# A nanobody against a Microvirga DUF6894 protein

The surface we are looking at has an acidic helical face, a patch of hydrophobic side chains where that helix meets the strands, and a loop with exposed backbone. It belongs to our target, a DUF6894 domain-containing protein from Microvirga, and a nanobody covers it.

The target sequence, possibly one domain of the protein: MRCYFHLVNSHETIPDDVGIEVTDLTTAKDHALQAIEDIREEAIQLGASWQGWRLDIVDPSGNILLSIPLDPPLHSVGSFWKN

The starting nanobody: QVQLQESGGGSVQAGGSLKLSCAASGRTLSDYSVGWFRQAPGQDREFVATISKRGRTIYADSVKGRFTISRDNAKNTGYLQMNSLKPEDTAVYYCAANKYGILIFSPKDSYWGQGTQVTVSS

In silico complex, binder last:
Amino acid sequence: MRCYFHLVNSHETIPDDVGIEVTDLTTAKDHALQAIEDIREEAIQLGASWQGWRLDIVDPSGNILLSIPLDPPLHSVGSFWKN
Amino acid sequence: QVQLQESGGGSVQAGGSLKLSCAASGRTLSDYSVGWFRQAPGQDREFVATISKRGRTIYADSVKGRFTISRDNAKNTGYLQMNSLKPEDTAVYYCAANKYGILIFSPKDSYWGQGTQVTVSS
Repeated sequence: MRCYFHLVNSHETIPDDVGIEVTDLTTAKDHALQAIEDIREEAIQLGASWQGWRLDIVDPSGNILLSIPLDPPLHSVGSFWKN
Repeated sequence: QVQLQESGGGSVQAGGSLKLSCAASGRTLSDYSVGWFRQAPGQDREFVATISKRGRTIYADSVKGRFTISRDNAKNTGYLQMNSLKPEDTAVYYCAANKYGILIFSPKDSYWGQGTQVTVSS
């Protein structure tokens, strides 16, 4: 399956125009998480913020298959840590 | 602005090896992620490999274990070592540079080279 990886916020999109052929969504998610970690590590070193940004995994028809926030885990909204 | 020029393409027998180079000018490549893409006639451009500014790599499944992406920032050059080449690897290979990480390449936010032909015969 072909997947595209767009960086988006409420105002703009930085599109992936090429995409990657992957076996399944799990593989696409693994690639996305590696990309996000790389982006977050650089932002920390530069003092930059991707607050409000997300990485969308979309199919060739433009359907959003998965959406992953770029926000640092220390500001995670997940009740996972509080449960 | 960064300008990219690919080199190292050519013809090789199946099982052979080639090393592609992507020379950058105008700006230092160290500020960019570098990617390799390929396009065979009548097909869409296909992702091959990418390397981030920090050295993280992602490979297409079709080339994993056979191709190695690298970079030499002192020479302002990216590389793609291609081993165990197959006829299906025949394509024009493009390098690209991008500021937004290792997956997001586009005409607007990325710089593209002109391409180098790789032909693998059985």

Numbering runs sequentially along each chain, without an antibody scheme. Every structure and binding effect here comes from prediction, and none from measurement. Each candidate is made from the best design so far, the current lead, and compared with it. Edits always refer to the binder.

## CDR3 and CDR2 against the helix

We begin in CDR3 with p.Ile102Arg, where isoleucine rests against Ala35 on the target helix. The edit is predicted to be strongly unfavorable for binding. No reliable bound arrangement emerges, so there are no new contacts to read. A long, charged side chain probably suits this small nonpolar spot poorly, despite the acids nearby.

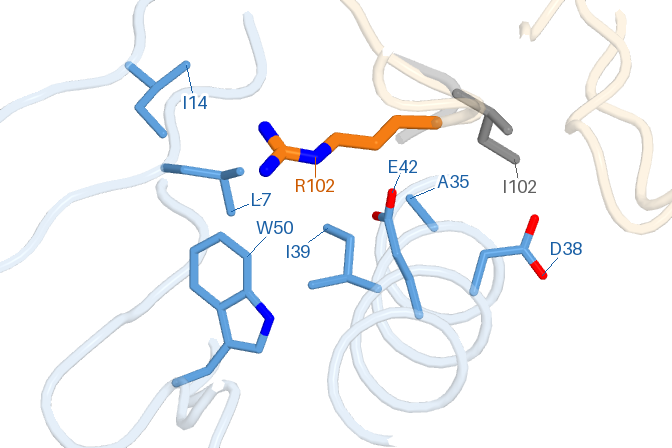
The p.Ile102Arg site near target Ala35, Asp38 and Ile39, with the old side chain gray, the new one orange and target residues blue. Each close-up shows one of several predicted models, with close polar atoms joined by dashes; the description keeps to bonds found in a majority of the models.

The next candidate pairs p.Ser52Tyr with p.Tyr59His in CDR2. Ser52 hydrogen-bonds to target Asp38, while Tyr59 only grazes target His31. Together, the edits greatly weaken predicted binding, and the complex is too uncertain to interpret. Tyrosine may be too large for the serine's place, though either edit could be responsible.

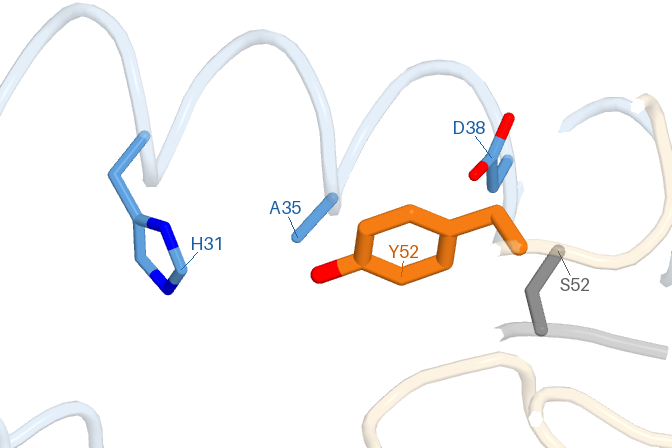
The p.Ser52Tyr edit beside target His31, Ala35 and Asp38.

## CDR3 along the loop and strands

Now take p.Gly101Glu with p.Ser106Lys. Gly101 just brushes target Ile39, and Ser106 lies against Asp17 in the target loop. With these edits, the binder is expected to bind far less readily, and its placement becomes unclear. Both put long, charged side chains where small residues sat, so crowding is plausible.

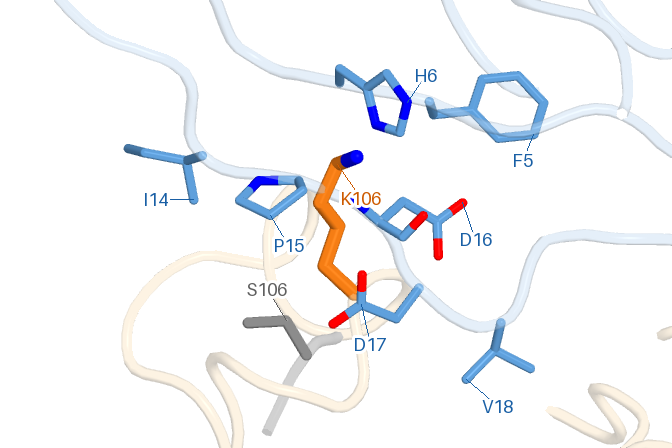
The p.Ser106Lys edit, laid onto the earlier design's pose, near target Pro15, Asp16 and Asp17.

Further along CDR3, p.Asp109Leu replaces an aspartate that makes only glancing contact with target Ile14 and Pro15. In terms of predicted binding, this is a step backward from the current lead. No dependable pose results, and such faint original contacts do not explain the loss.

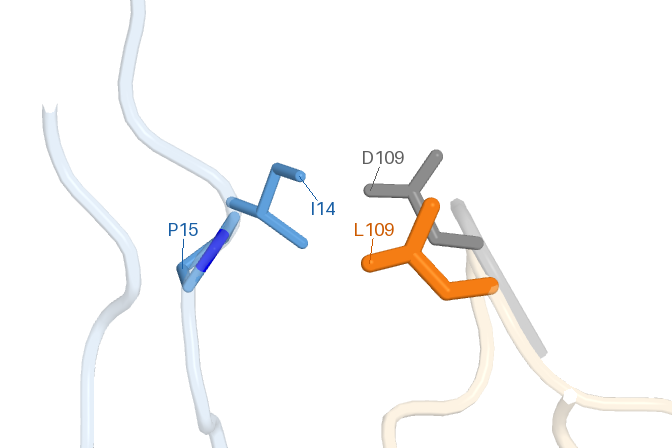
The p.Asp109Leu edit beside target Ile14 and Pro15.

We turn to p.Arg56Trp with p.Leu103Ile. Arg56, in CDR2, leans on target Gln34, and Leu103 nestles among target Phe5, His31 and Ala35. This variant shows poorer binding in the model. Both new residues keep those partners, while binder Ser106 trades its packing on target Asp17 for a hydrogen bond to the backbone of target Pro15. Isoleucine's earlier branch may fit less well, but tryptophan's share is unknown.

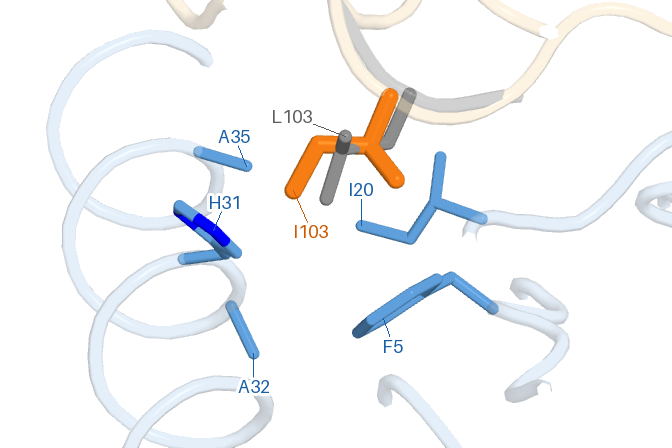
The p.Leu103Ile edit among target Phe5, His31 and Ala35.

Next come p.Lys53Arg and p.Ile104Ser. Lys53, in CDR2, packs against target Glu42 and forms a salt bridge with it, while Ile104 touches target Leu7, Ile14 and Asp16. The pair is predicted to be strongly favorable for binding, and both edits enter the current lead.

Arg53 keeps the lysine's contacts, and Ser104 hydrogen-bonds to the backbone of target Phe5. Elsewhere, binder Arg54 gains packing against target Glu42, and binder Ile58 against target Gln34. A small hydroxyl group may satisfy the strand's backbone and let the binder settle more snugly, but we cannot divide the credit between the edits.

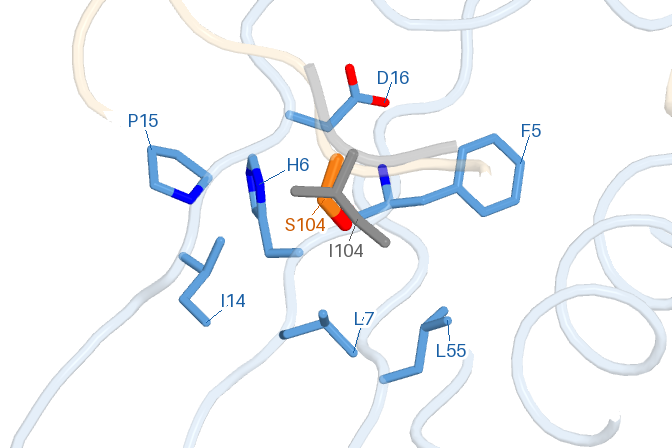
The p.Ile104Ser edit near target Phe5, His6, Leu7 and Ile14.

## The hydrophobic patch and its surroundings

Consider p.Leu103Ala with p.Phe105Leu. Leu103 sits against target Phe5, His31 and Ala35, and Phe105 makes a backbone-to-backbone hydrogen bond with target Asp17. These edits sharply weaken computed binding, leaving no trustworthy pose. Alanine would leave much of the leucine's space empty, although the change at 105 could matter as much.

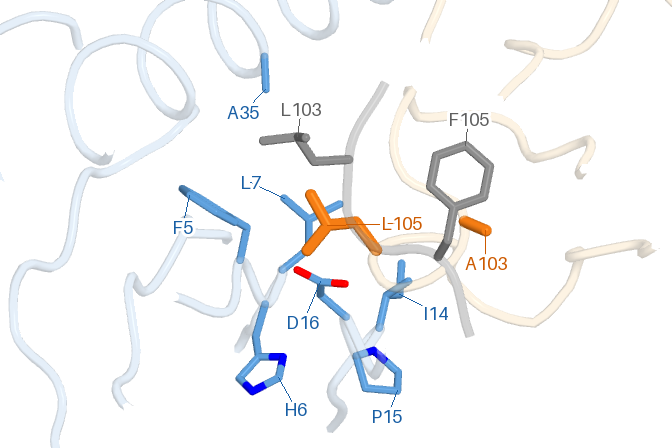
The p.Leu103Ala and p.Phe105Leu edits, laid onto the earlier design's pose, near target Phe5, Asp16 and Ala35.

Another candidate combines p.Arg54Tyr and p.Asp109Tyr. Arg54 lies against target Glu41 and Glu42, with a salt bridge to Glu41 and a hydrogen bond to target Gln45. Asp109 now rests on target Ile14. Carrying both tyrosines, the binder is predicted to bind much less readily, with no convincing placement. Losing a positive charge at the acidic helix is one possible cause, and added bulk at 109 is another.

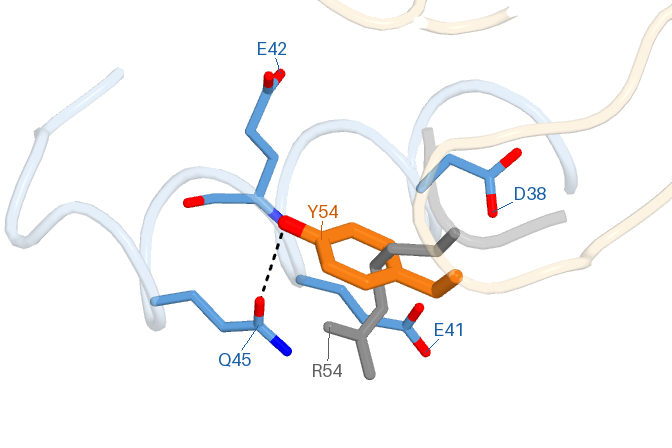
The p.Arg54Tyr edit facing target Asp38, Glu41, Glu42 and Gln45.

With p.Leu103Thr, we change only the leucine that contacts target Phe5, His31 and Ala35. For predicted binding, this is a long step back from the current lead, and the bound geometry is unresolved. Threonine is shorter and more polar, so it probably cannot fill this largely nonpolar space.

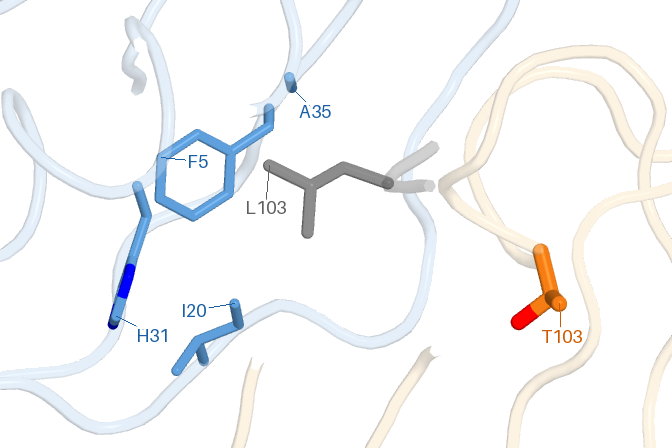
The p.Leu103Thr edit, laid onto the earlier design's pose, among target Phe5, Ile20, His31 and Ala35.

## Around the target's Asp17

The edit p.Pro107Glu replaces a CDR3 proline that lies against target Asp17. The variant shows better predicted binding and becomes the current lead. Glu107 hydrogen-bonds to Asp17 through its own backbone.

An acid beside an acid may seem odd, but proline lacks the backbone NH that other residues can offer. Supplying that donor probably matters more than the glutamate's charge.

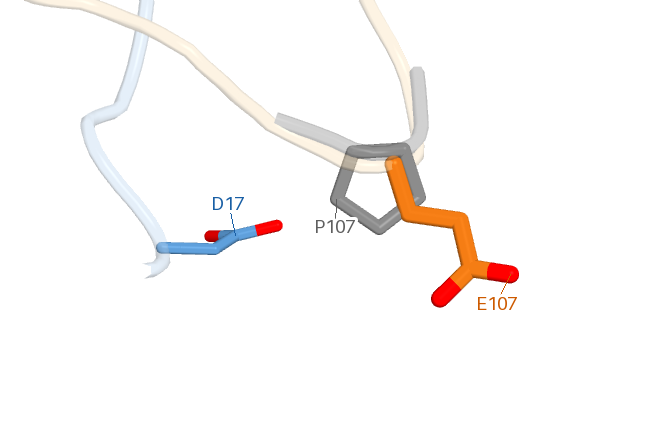
The p.Pro107Glu edit beside target Asp17.

Now we combine p.Ser52Lys and p.Ser106Pro. Ser52 hydrogen-bonds to target Asp38, and Ser106 touches target Pro15 and Asp17. The combination is computed to be highly unfavorable for binding, and no credible pose is found. Lysine may be too long to use the nearby acid, and proline may distort CDR3. Neither serine is ever changed alone, so these remain guesses.

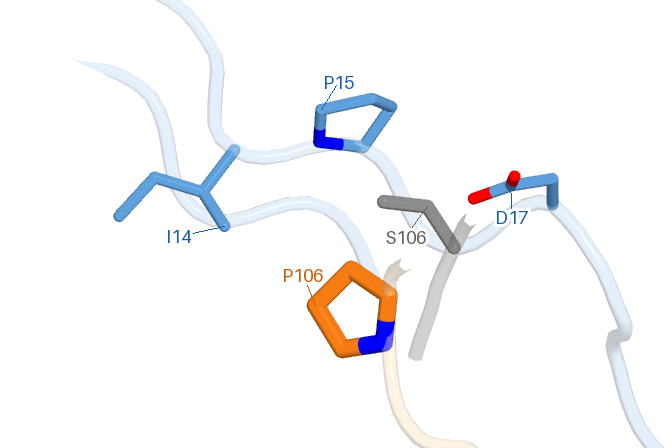
The p.Ser106Pro edit near target Ile14, Pro15 and Asp17.

## Between the helix and the loop

Back in CDR2, we have p.Arg56Pro. In the current lead, Arg56 packs against target Gln34 and Glu37, hydrogen-bonds to the Gln34 backbone, and forms salt bridges with target Glu37 and Glu41. The edit has essentially no effect on predicted binding, and we do not carry it forward.

Pro56 only skims target Asp38. Binder Arg54 gives up its bonds to target Glu41 and Gln45 for a salt bridge with Asp38. That rearrangement may compensate, and it shows that a residue rich in contacts can still be replaceable.

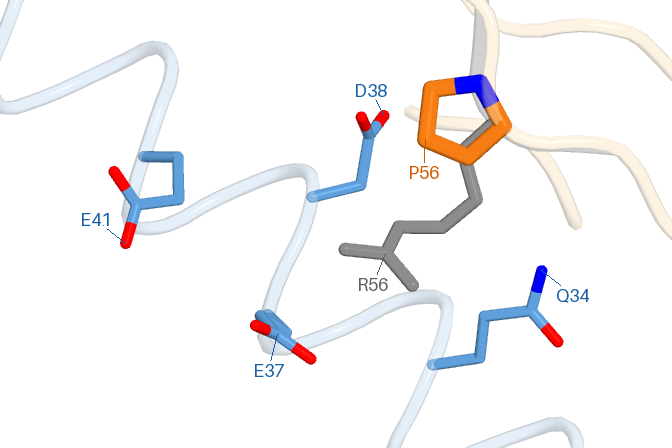
The p.Arg56Pro edit beside target Gln34, Glu37, Asp38 and Glu41.

Here is p.Phe105Leu on its own, at the residue whose backbone pairs with that of target Asp17. With this edit, the binder is expected to bind far less readily, and it has no well-defined pose. Leucine could make the same backbone bond, so the contacts do not explain the result. Perhaps the aromatic ring supports the shape of CDR3.

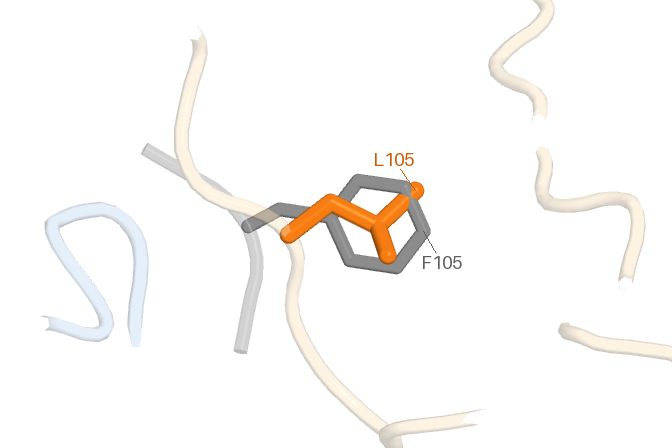
The p.Phe105Leu edit, with no target residue close enough to be drawn.

With p.Leu103Tyr, a larger side chain replaces the leucine lodged against target Phe5, His31 and Ala35. In modelled binding, it falls far behind the current lead.

Tyr103 keeps those partners, reaches target Ile20 and hydrogen-bonds to His31, while binder Trp112 picks up target Val18. However, binder Arg56 loses its hold on target Gln34, and binder Ile58 loses His31. The ring may be pushing CDR2 out of place. Together with the other replacements here, this suggests a site closely matched to leucine's size and shape.

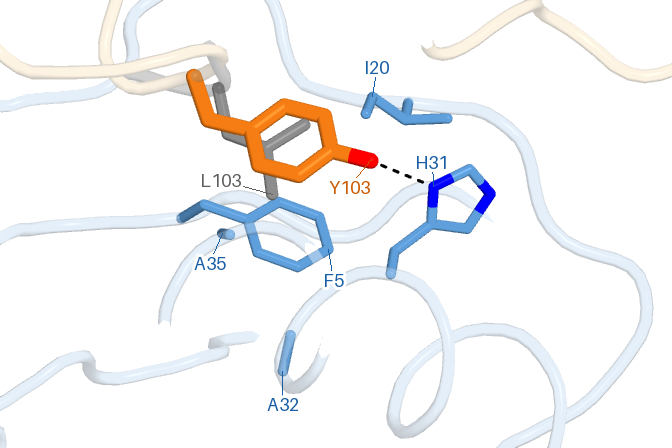
The p.Leu103Tyr edit among target Phe5, Ile20, His31, Ala32 and Ala35.

We next pair p.Arg56Ile with p.Asp109Thr. Arg56 engages target Gln34, Glu37 and Glu41, and Asp109 touches target Ile14. This variant shows about the same predicted binding, so the current lead stays.

Ile56 rests against target Asp38, and Thr109 keeps the Ile14 contact. Binder Arg54 again switches from target Glu41 and Gln45 to Asp38, which may offset the loss of Arg56. Position 109 seems to accept a small polar residue, at least in this pairing.

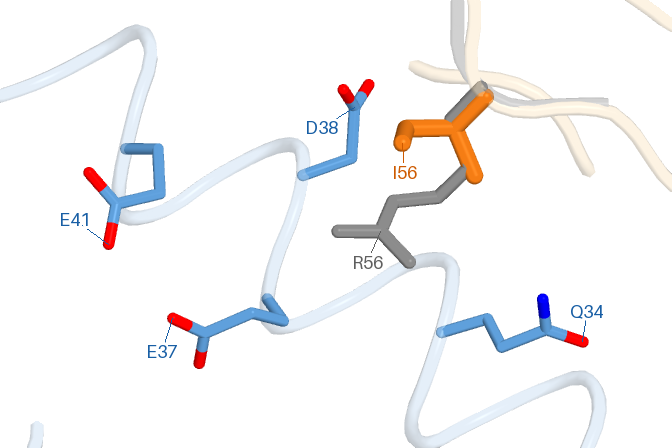
The p.Arg56Ile edit near target Gln34, Glu37, Asp38 and Glu41.

Now take p.Asp31Thr with p.Glu107Pro. The binder's Asp31, in CDR1, has no lasting target contact, while the Glu107 backbone hydrogen-bonds to target Asp17. The pair is predicted to be unfavorable for binding.

Thr31 also makes no stable contact. Pro107 packs against Asp17 without the hydrogen bond, and binder Trp112 gains contact with target Val18. The loss fits our earlier inference about the backbone NH, although the threonine could contribute.

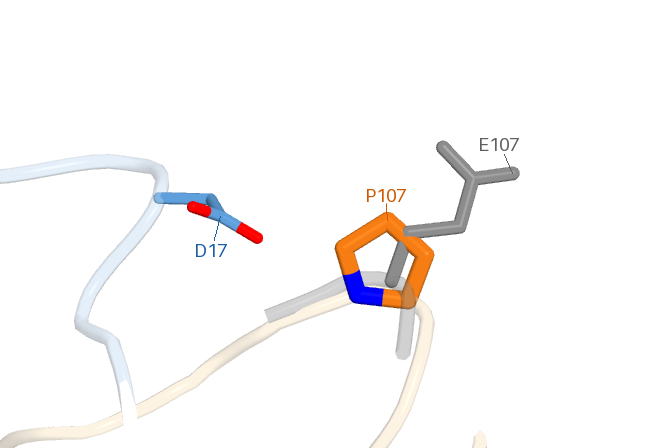
The p.Glu107Pro edit beside target Asp17.

On the helix, p.Arg53Tyr replaces the arginine that packs against target Glu42 and forms a salt bridge with it. The edit weakens predicted binding. Tyr53 keeps the packing and hydrogen-bonds to the Glu42 backbone, and binder Arg56 gains a salt bridge with target Asp38. These apparently do not make up for the lost charge pair at Glu42.

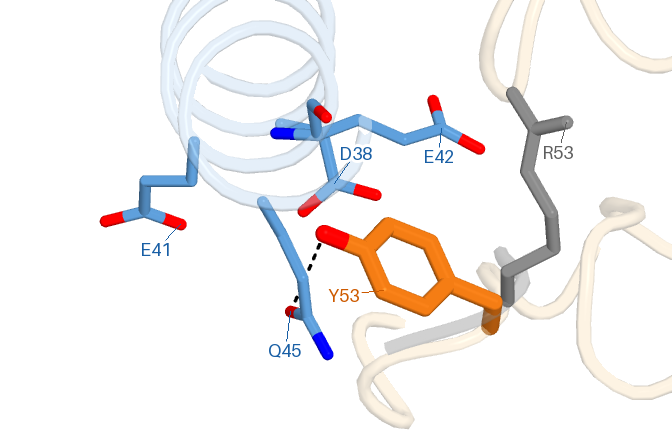
The p.Arg53Tyr edit facing target Asp38, Glu41, Glu42 and Gln45.

## What this surface asks of a binder

The best design carries p.Lys53Arg, p.Ile104Ser and p.Pro107Glu. It is predicted to bind far better than the starting nanobody, and its interface is modelled with confidence.

Its sequence: QVQLQESGGGSVQAGGSLKLSCAASGRTLSDYSVGWFRQAPGQDREFVATISRRGRTIYADSVKGRFTISRDNAKNTGYLQMNSLKPEDTAVYYCAANKYGILSFSEKDSYWGQGTQVTVSS

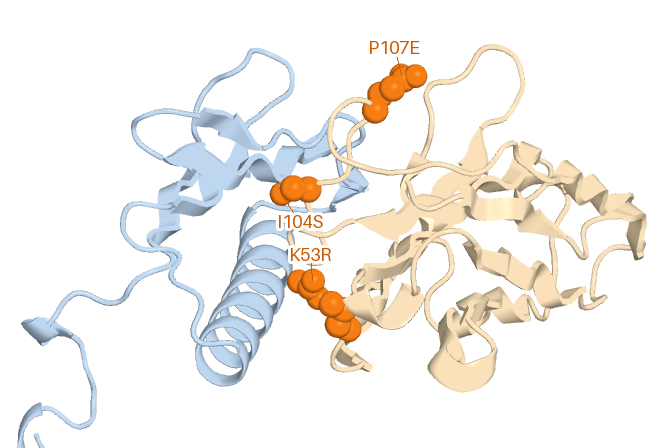
The whole final complex, with the target pale blue, the binder pale orange and side chains that differ from the start shown as orange spheres.

At the acidic helix, the predictions favor a positive charge at binder position 53, facing target Glu42. They also support keeping Arg54 and the small Ser52, though these are changed only alongside other edits. Position 56 is more forgiving.

At the hydrophobic patch, they favor Ile102 against target Ala35, and Leu103 against target Phe5, His31 and Ala35. Along the strand and loop, the preferred design has a small hydrogen-bonding serine at 104, phenylalanine at 105, serine at 106, a free backbone NH at 107 and a small polar residue at 109. Framework residues Phe37, Arg45 and Phe47 contact target Val18, Arg2 and Ile20, respectively, but remain untested.

The predictions argue against arginine at 102, a different size or shape at 103, leucine at 105 or 109, and proline at 107. Above all, they favor side chains that fit their space while leaving the neighboring contacts intact.